Target, a bacterial RelE-family toxin from a toxin-antitoxin system: MNYEVRLTSEAVKTLDRMDSKPEKHTCSRLHELSDDPLDPRLSKPLTDMEGLRSSRVGGWRILYTIDNSANAVIVLAVRPRGQAYRYLG

Starting design, a 68-residue minibinder: QLSEKERAEIVDKAVEEIIKEFFEGKISAQEAAKRIIKVTEEAKKGSGYKFPYDLENRINARRIKELQ

Structure prediction before any mutation:
């Protein structure tokens, strides 16, 4: 399958702050997710946040959901590993 | 009369509010996705707003820069 990956403004800002090498790895992972966003080798569902999946790339996590009606992978955030998912207040 | 940049900023703020509500637990990931898609699709219909959140556009921009 091939999904359109849509990056939120927050995700784009995070990618812009990364060094070139982790950014390339993150974009490569996003491309893999566009082909199979449910692949358990690439990501896992987060049981306490229904509909959200997390994919680990080095020191970062891609937090995304899938909208099958729009055939899209919606990236809600890209966060450092170890950061809480629900609220950062 | 709003410029393309000003329209993009309005869309960005709307998306940020949706994500905030999601992380605060007020809406589901599916509802957040639905709202984000709606806001960004409406912006596309207007004045030729290009979707800055598209992975292909970001990858292509980097490839062009690397070739120069």
């Amino acid at each position: 399958m091939n999904y359109e990956v849509r990056l939120t403004s927050e995700a784009v800002k995070t990618l812009d702050r990364m060094d070139s090498k982790p950014e390339k790895h993150t974009c490569s992972r996003l491309h893999e997710l566009s082909d199979d966003p449910l692949d358990p080798r690439l990501s896992k569902p987060l049981t306490d946040m229904e509909g959200l999946r997390s994919s680990r790339v080095g020191g970062w996590r891609i937090l995304y959901t899938i909208d099958n009606s729009a055939n899209a992978v919606i990236v809600l955030a890209v966060r450092p590993r170890g950061q809480a998912y629900r609220y950062l207040g | 009369q709003l410029s393309e940049k000003e329209r993009a900023e309005i869309v960005d703020k709307a998306v940020e509010e949706i994500i905030k509500e999601f992380f605060e637990g007020k809406i589901s990931a599916q509802e957040a996705a639905k709202r984000i898609i709606k806001v960004t699709e409406e912006a596309k219909k207007g004045s030729g707003y290009k979707f800055p959140y598209d992975l292909e556009n970001r990858i292509n921009a980097r490839r062009i820069k690397e070739l120069q």

The site spanned the target's strands and neighboring helices and loops. Binder helices 1 and 2 covered a largely hydrophobic patch around target Leu63, Ile74 and Leu76. A binder loop ran past target Arg6 and Leu7, and helix 3 lay where target Leu15 and Leu30 adjoin the acidic Asp16 and Glu23. Nothing was measured in a lab; all structures and outcomes were computed. Each round started from the reference, the best design so far.

Round 1 made Phe23Asp+Arg58Asp in the binder. Phe23 had rested against target Met49, Leu63, Ala77, Tyr85 and Arg86, while Arg58 touched target Leu15 and formed salt bridges with Asp16 and Glu23. Following these substitutions, the target was predicted to be bound worse than by the starting design. No reliable pose emerged. Aspartate plausibly suited neither the hydrophobic patch nor the acidic one.

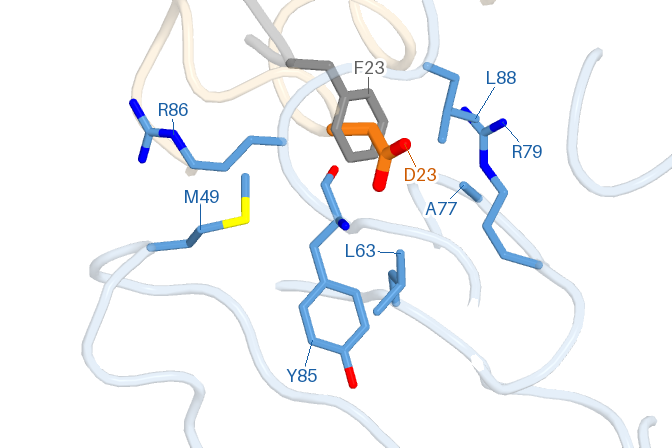
Phe23Asp laid onto the reference pose, with the old side chain gray, the new one orange, and target residues including Met49, Leu63 and Tyr85 blue. Only one of the repeated predictions is pictured each time, with dashes for its possible hydrogen bonds; the text counts only contacts that most of the models share.

Round 2 tried Phe23Met+Gln30His, replacing the same ring and a helix 2 glutamine that hydrogen-bonded to target Thr65 and the Ile66 backbone. Against the reference, the variant bound more weakly in the prediction. Its placement was uncertain, and losing either the ring or the hydrogen bonds could have been responsible.

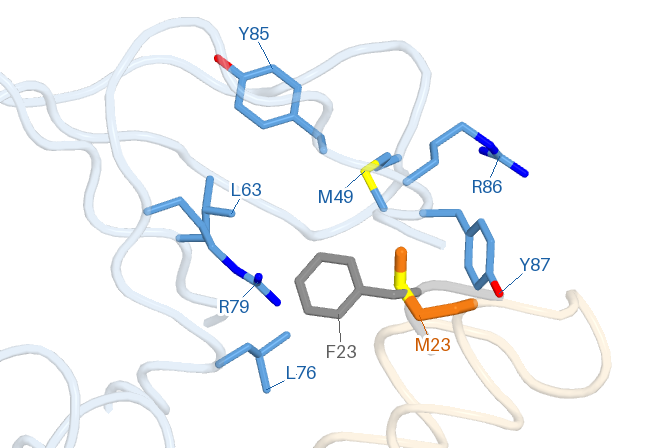
Phe23Met laid onto the reference pose, near target Met49, Leu63, Leu76 and Tyr85.

Round 3 made Arg58Tyr alone, removing the helix 3 arginine paired with target Asp16 and Glu23. The result was a predicted improvement, and the variant became the reference. Tyr58 lay against target Leu7, Val12, Leu15, Glu23 and Cys27 and hydrogen-bonded to both acids. Binder Leu55 gained contact with target His31, while binder Glu66 lost its salt bridge to target Lys24. The ring probably filled hydrophobic space that arginine had left open, with the hydroxyl still serving the polar rim.

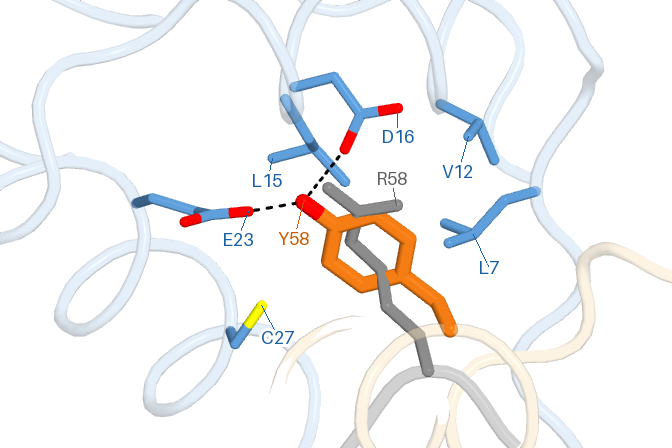
Arg58Tyr among target Leu7, Val12, Leu15, Asp16, Glu23 and Cys27.

Round 4 tested Tyr53His in the binder loop. The tyrosine had touched target Leu7, Ser9 and Val12, with a backbone hydrogen bond to Leu7. Predicted binding worsened. His53 kept the backbone bond but lost the packing, and binder Ile19 lost contact with target Leu76. The smaller, more polar ring apparently could not cover the same surface.

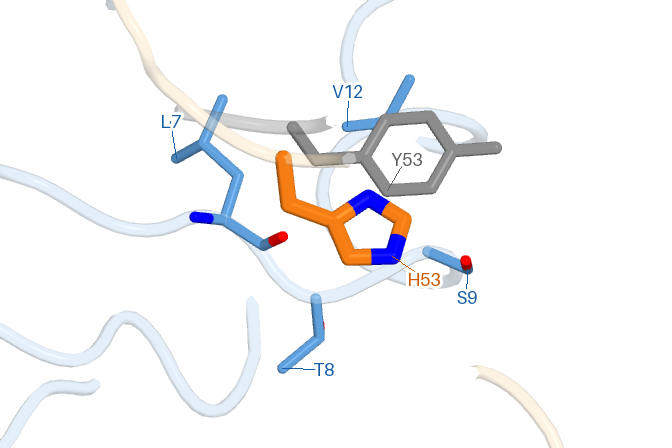
Tyr53His beside target Leu7, Thr8, Ser9 and Val12.

Round 5 combined Ile36Met+Leu55His. Ile36, in helix 2, had touched target Ile74. Leu55, in helix 3, had sat against target Val5, Leu30 and His31, its backbone bonded to that of Val5. The variant was predicted to associate far less readily than the reference, and had no dependable pose. A polar histidine on hydrophobic surface was a plausible cause, though the methionine may have contributed.

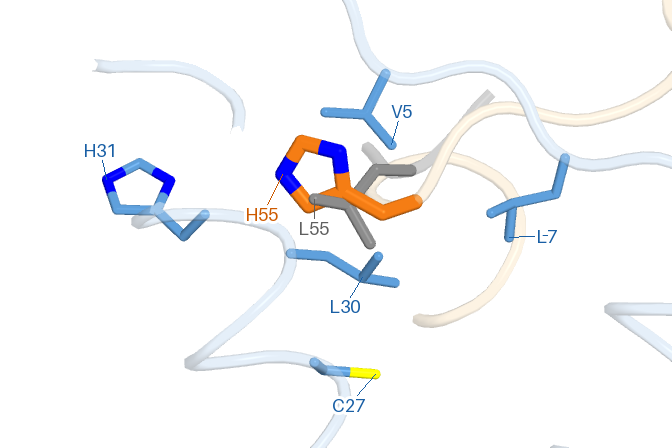
Leu55His among target Val5, Leu7, Cys27, Leu30 and His31.

Round 6 made Ile36Glu+Tyr58Phe, changing the isoleucine against target Ile74 and removing the hydroxyl that reached target Asp16 and Glu23. With both in place, the modelled binder fell far short of the reference. It could not be placed with confidence. A charge against a hydrophobic side chain, the missing hydrogen bonds, or both might explain the loss.

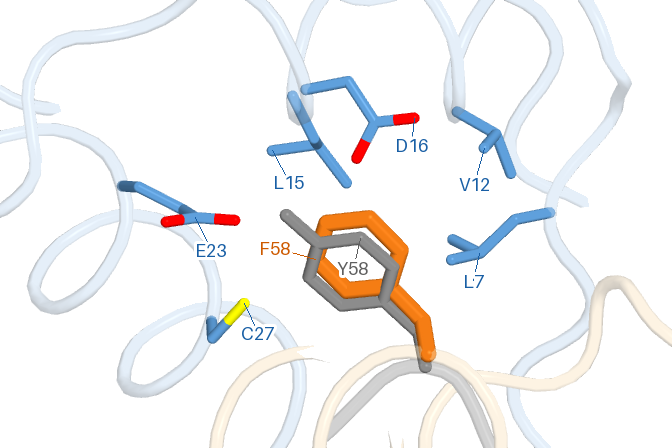
Tyr58Phe with target Leu7, Val12, Leu15, Asp16 and Glu23.

Round 7 tried Ile19Phe+Ile59Tyr. Ile19, in helix 1, had contacted target Thr8 and Leu76, whereas Ile59, in helix 3, only grazed target His31. After the change, the target was expected to be bound far worse. There was no trustworthy pose to inspect, but either larger ring might have crowded the interface.

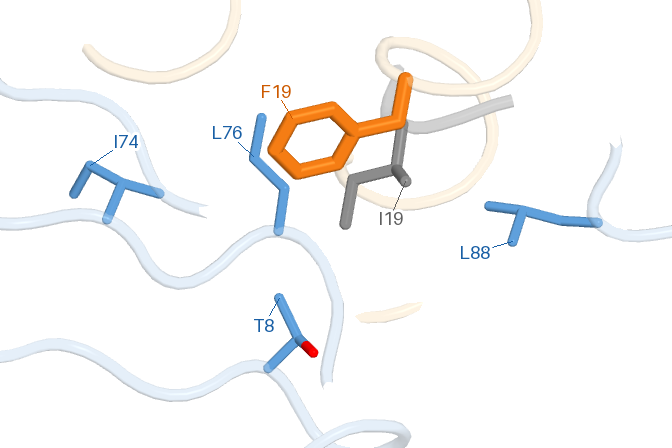
Ile19Phe laid onto the reference pose, near target Thr8, Ile74, Leu76 and Leu88.

Round 8 made Ala33Val+Tyr58Phe. Ala33, in helix 2, had lightly brushed target Thr65, Asp67 and Ile74, and Tyr58 had bonded to target Asp16 and Glu23. Compared with the reference, computed binding was far weaker, again without a settled pose. Two large losses with Phe58 suggested that the hydroxyl mattered, but that substitution was never isolated, and valine may have been too bulky here.

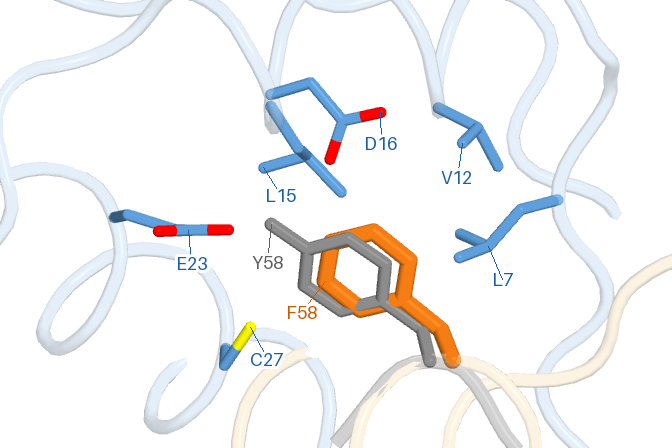
Tyr58Phe beside target Leu15, Asp16, Glu23 and Cys27.

Round 9 tested Ile19Val+Ile64Leu. Ile19 had leaned on target Thr8 and Leu76, and Ile64, in helix 3, had no persistent target contact. The prediction was an improvement, and both substitutions entered the reference. Val19 touched only target Thr8, and Leu64 still had no steady partner. Binder Ile59 gained contact with target Cys27, and binder Arg62 traded its salt bridge with target Glu23 for hydrogen bonds to the target backbone at Leu15 and Met18. Binder Tyr58 lost its bond to target Asp16. Helix 3 may have settled differently, but neither substitution could be credited alone.

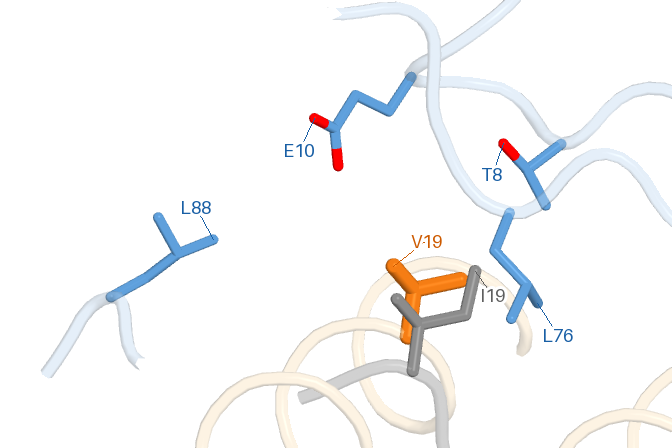
Ile19Val near target Thr8, Glu10, Leu76 and Leu88.

Round 10 made Phe23Lys+Tyr58Arg. Phe23 had been lying on target Leu63, Leu76, Ala77, Arg79 and Tyr85, and Tyr58 on target Leu7, Val12, Leu15, Glu23 and Cys27. Predicted binding worsened greatly. Lys23 paired with target Glu10 and touched Leu88, but sat near the positive Arg79. Binder Arg58 bridged to target Asp16 and Glu23 while packing only against Leu15. The added salt bridges apparently did not repay the lost aromatic packing.

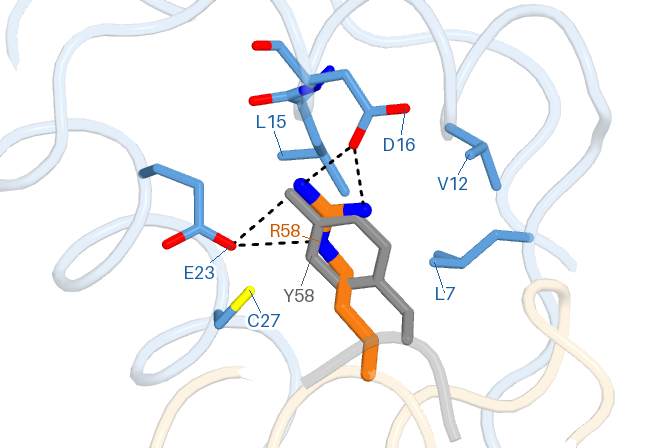
Tyr58Arg among target Leu7, Val12, Leu15, Asp16 and Glu23.

Round 11 tried Phe23Trp+Arg62Glu. Phe23 had occupied the same patch, and Arg62, in helix 3, had paired with target Asp16, touched Glu23 and bonded to the Leu15 and Met18 backbone. The variant was predicted to associate less readily than the reference. Trp23 contacted target Met49, Leu52 and Leu63, leaving the rest of the patch, and Glu62 sat close to target Asp16 and Glu23. Binder Glu56 and Arg63 also lost polar contacts. Charge repulsion and the shifted ring were both plausible costs.

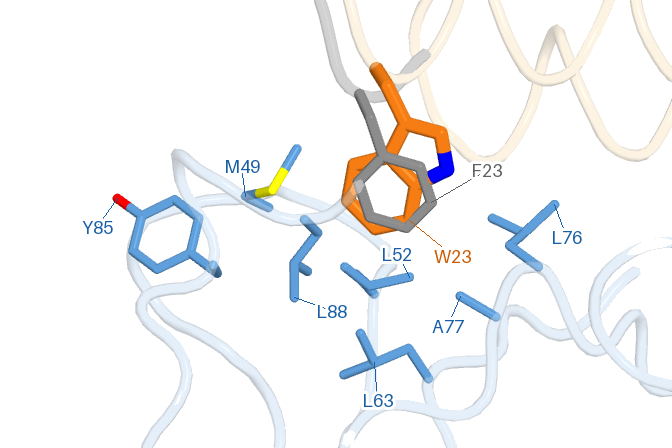
Phe23Trp with target Met49, Leu52, Leu63, Leu76 and Tyr85.

Round 12 combined Phe51Asp+Arg62Lys. Phe51, in the loop, had no lasting target contact in the reference, and Arg62 held target Asp16 and the nearby backbone. With the pair in place, the binder was predicted to outbind the reference, and replaced it. Asp51 formed a salt bridge with target Arg6, and Lys62 kept the bridge to target Asp16 without the backbone bonds. Binder Leu55 reached target Leu7, while binder Tyr58 regained its bond to target Asp16 and left Glu23. Turning an idle ring into a charge partner probably helped, though the lysine's share was unknown.

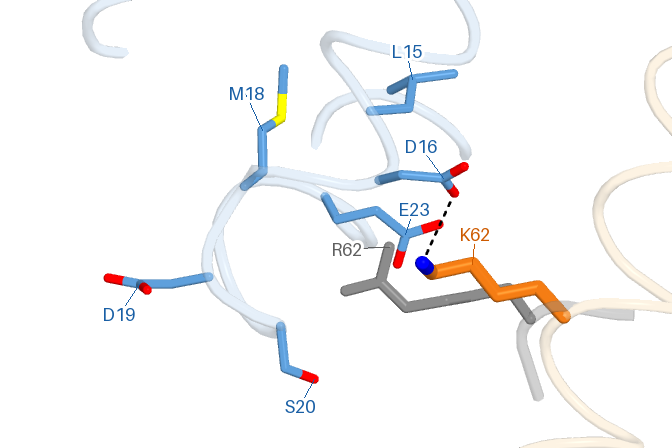
Arg62Lys near target Leu15, Asp16, Met18 and Glu23.

Round 13 made Glu24Met+Ile59Val. Glu24, in helix 1, had scarcely reached target Tyr87, and Ile59 had rested on target Cys27. Afterward, the target was expected to be bound about as well as by the reference, which was retained. Met24 lay against target Tyr87 and Val59 still met target Cys27, while binder Leu55 exchanged target Leu7 for His31. These changes seemed either minor or offsetting.

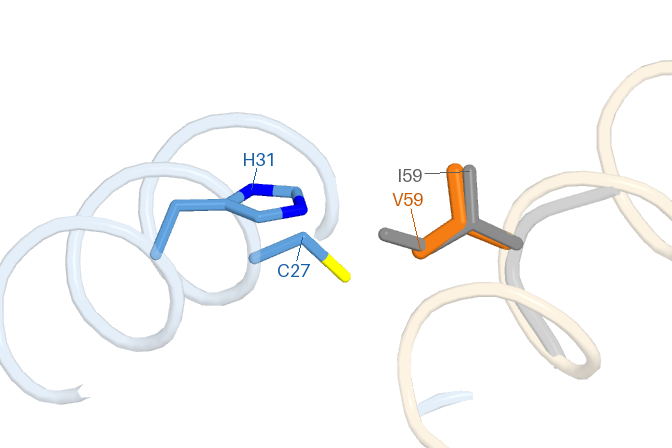
Ile59Val beside target Cys27 and His31.

Round 14 tested Glu56Tyr, replacing a helix 3 glutamate that hydrogen-bonded to target His31. Relative to the reference, the variant bound more weakly in the model. Tyr56 found no steady target contact, and no other contact changed, so the lost hydrogen bond was the likely reason.

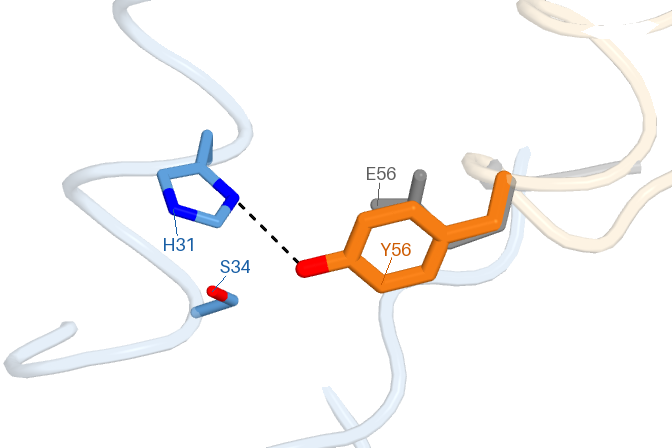
Glu56Tyr near target His31 and Ser34.

Round 15 applied Phe23Lys+Tyr58Arg to the current reference. Here Phe23 had added a backbone hydrogen bond with target Tyr87 to its packing, and Tyr58 had covered target Leu7, Val12 and Leu15 while bonding to Asp16. The prediction was a large regression. Lys23 met target Glu10 and Leu88, and Arg58 met target Leu15, Asp16 and Glu23. Binder Leu55, Ile59 and Lys62 also lost contacts, suggesting that the disturbance spread along helix 3.

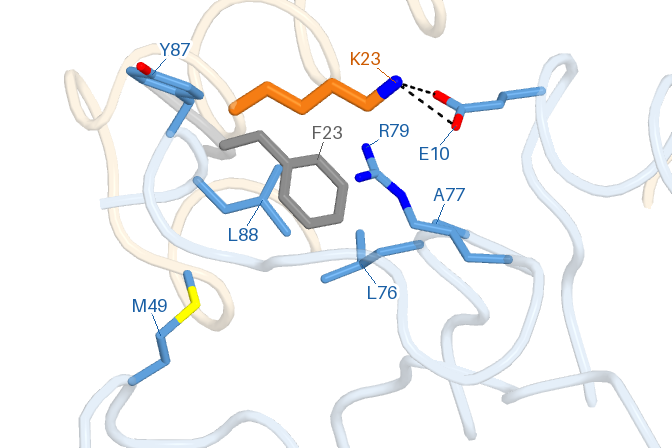
Phe23Lys with target Glu10, Leu76, Arg79, Tyr87 and Leu88.

Round 16 made Glu24Gln, neutralizing a side chain that only skimmed target Tyr87. Predicted binding held about level, and the reference stayed. Gln24 just brushed target Arg86, so the charge at this edge position seemed to matter little.

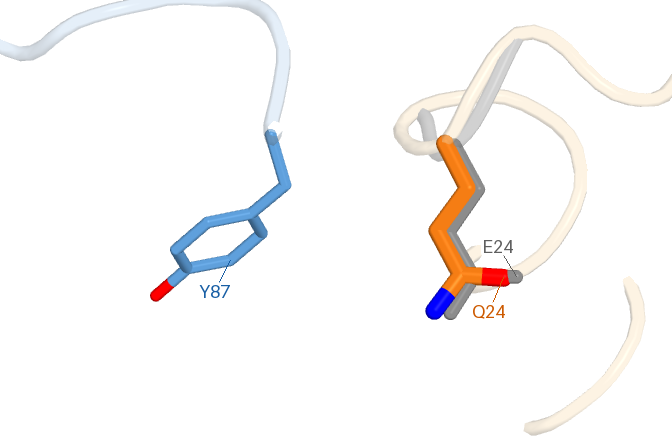
Glu24Gln beside target Tyr87.

Round 17 tried Ile37Glu+Tyr58Arg. Ile37, in helix 2, had contacted target Asp67, Ala70 and Ile74, and Tyr58 had engaged target Leu7, Val12, Leu15 and Asp16. The variant was predicted to associate far less readily than the reference. Glu37 retained only target Ala70. Arg58 bridged to target Asp16 and Glu23 but left Leu7 and Val12, and helix 3 shed the same contacts as in round 15. Round 3 implicated the loss of tyrosine, and an acid near target Asp67 may have added to the cost.

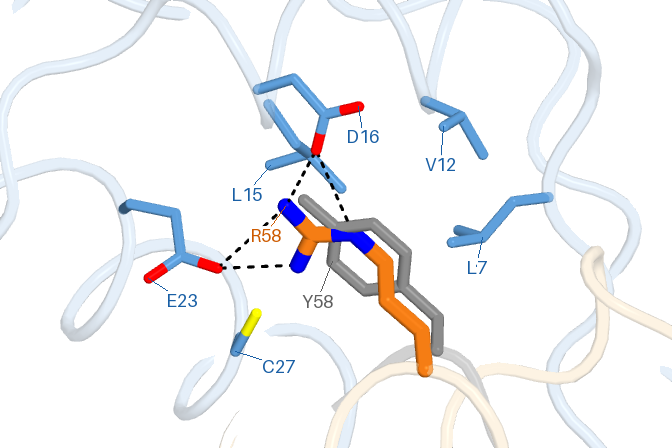
Tyr58Arg with target Leu7, Val12, Leu15, Asp16, Glu23 and Cys27.

Round 18 made Glu24Tyr+Lys34Glu. Glu24 had made glancing contact with target Tyr87, as had Lys34, in helix 2, with target Asp67. With both in place, the modelled binder roughly matched the reference, which was kept. Tyr24 rested on target Tyr87, and Glu34 remained at the fringe of target Asp67. As in round 13, the added contact came with no evident gain.

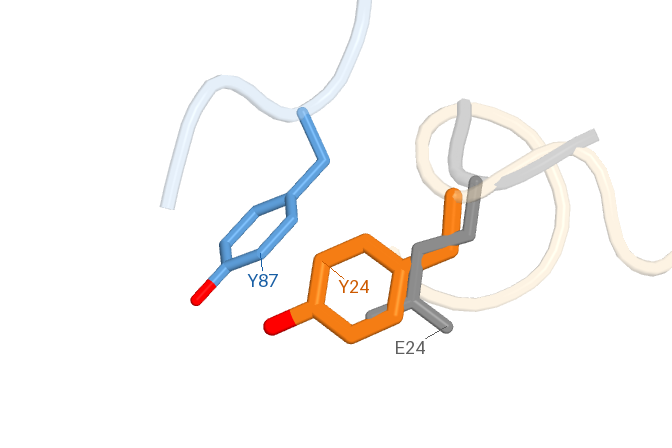
Glu24Tyr beside target Tyr87.

The best design overall came from round 12 and carried Ile19Val+Phe51Asp+Arg58Tyr+Arg62Lys+Ile64Leu. It was predicted to bind far better than the start, with a confidently modelled interface.

Its sequence: QLSEKERAEIVDKAVEEIVKEFFEGKISAQEAAKRIIKVTEEAKKGSGYKDPYDLENYINAKRLKELQ

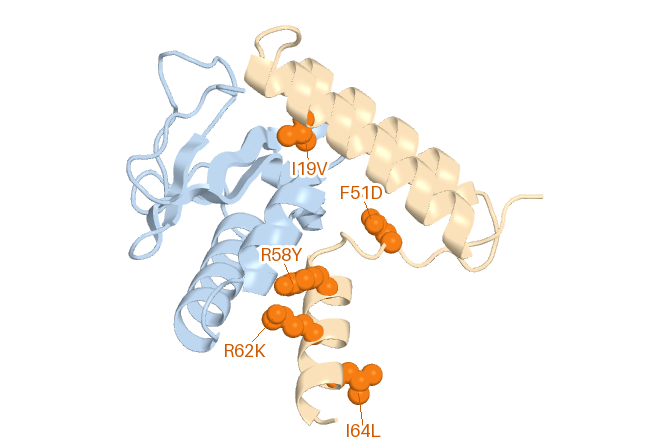
The whole final complex, with the target pale blue, the binder pale orange, and side chains that differ from the start as orange spheres.

Against this target, the predictions favored aromatic packing at three binder positions. Position 58 did best with tyrosine, its ring on target Leu7, Val12 and Leu15 and its hydroxyl at Asp16. Position 53 preferred tyrosine to histidine over target Leu7, Ser9 and Val12. Single substitutions supported both. Position 23 did best with phenylalanine on the patch around target Leu63, Leu76 and Tyr85, although its alternatives were tested only in pairs.

Around those rings, the favored design kept aliphatic side chains: Val19 at target Thr8, Ala33, Ile36 and Ile37 around target Ile74, and Leu55 against target Val5, Leu7 and Leu30. Backbone hydrogen bonds tied binder positions 53 and 55 to the target's strand. Polar partners lined the rim, with Glu56 for target His31 and, on less direct evidence, Asp51 for target Arg6 and positive residues at binder positions 62 and 63 for target Asp16 and Glu23. Binder position 24 tolerated varied side chains.

The predictions disfavored variants that traded the key rings for charges, even when salt bridges formed. On evidence from paired substitutions, they also argued against polar groups at binder positions 36, 37 and 55, extra bulk at 19, 33 or 59, and an acid at 62 facing the target's acidic patch.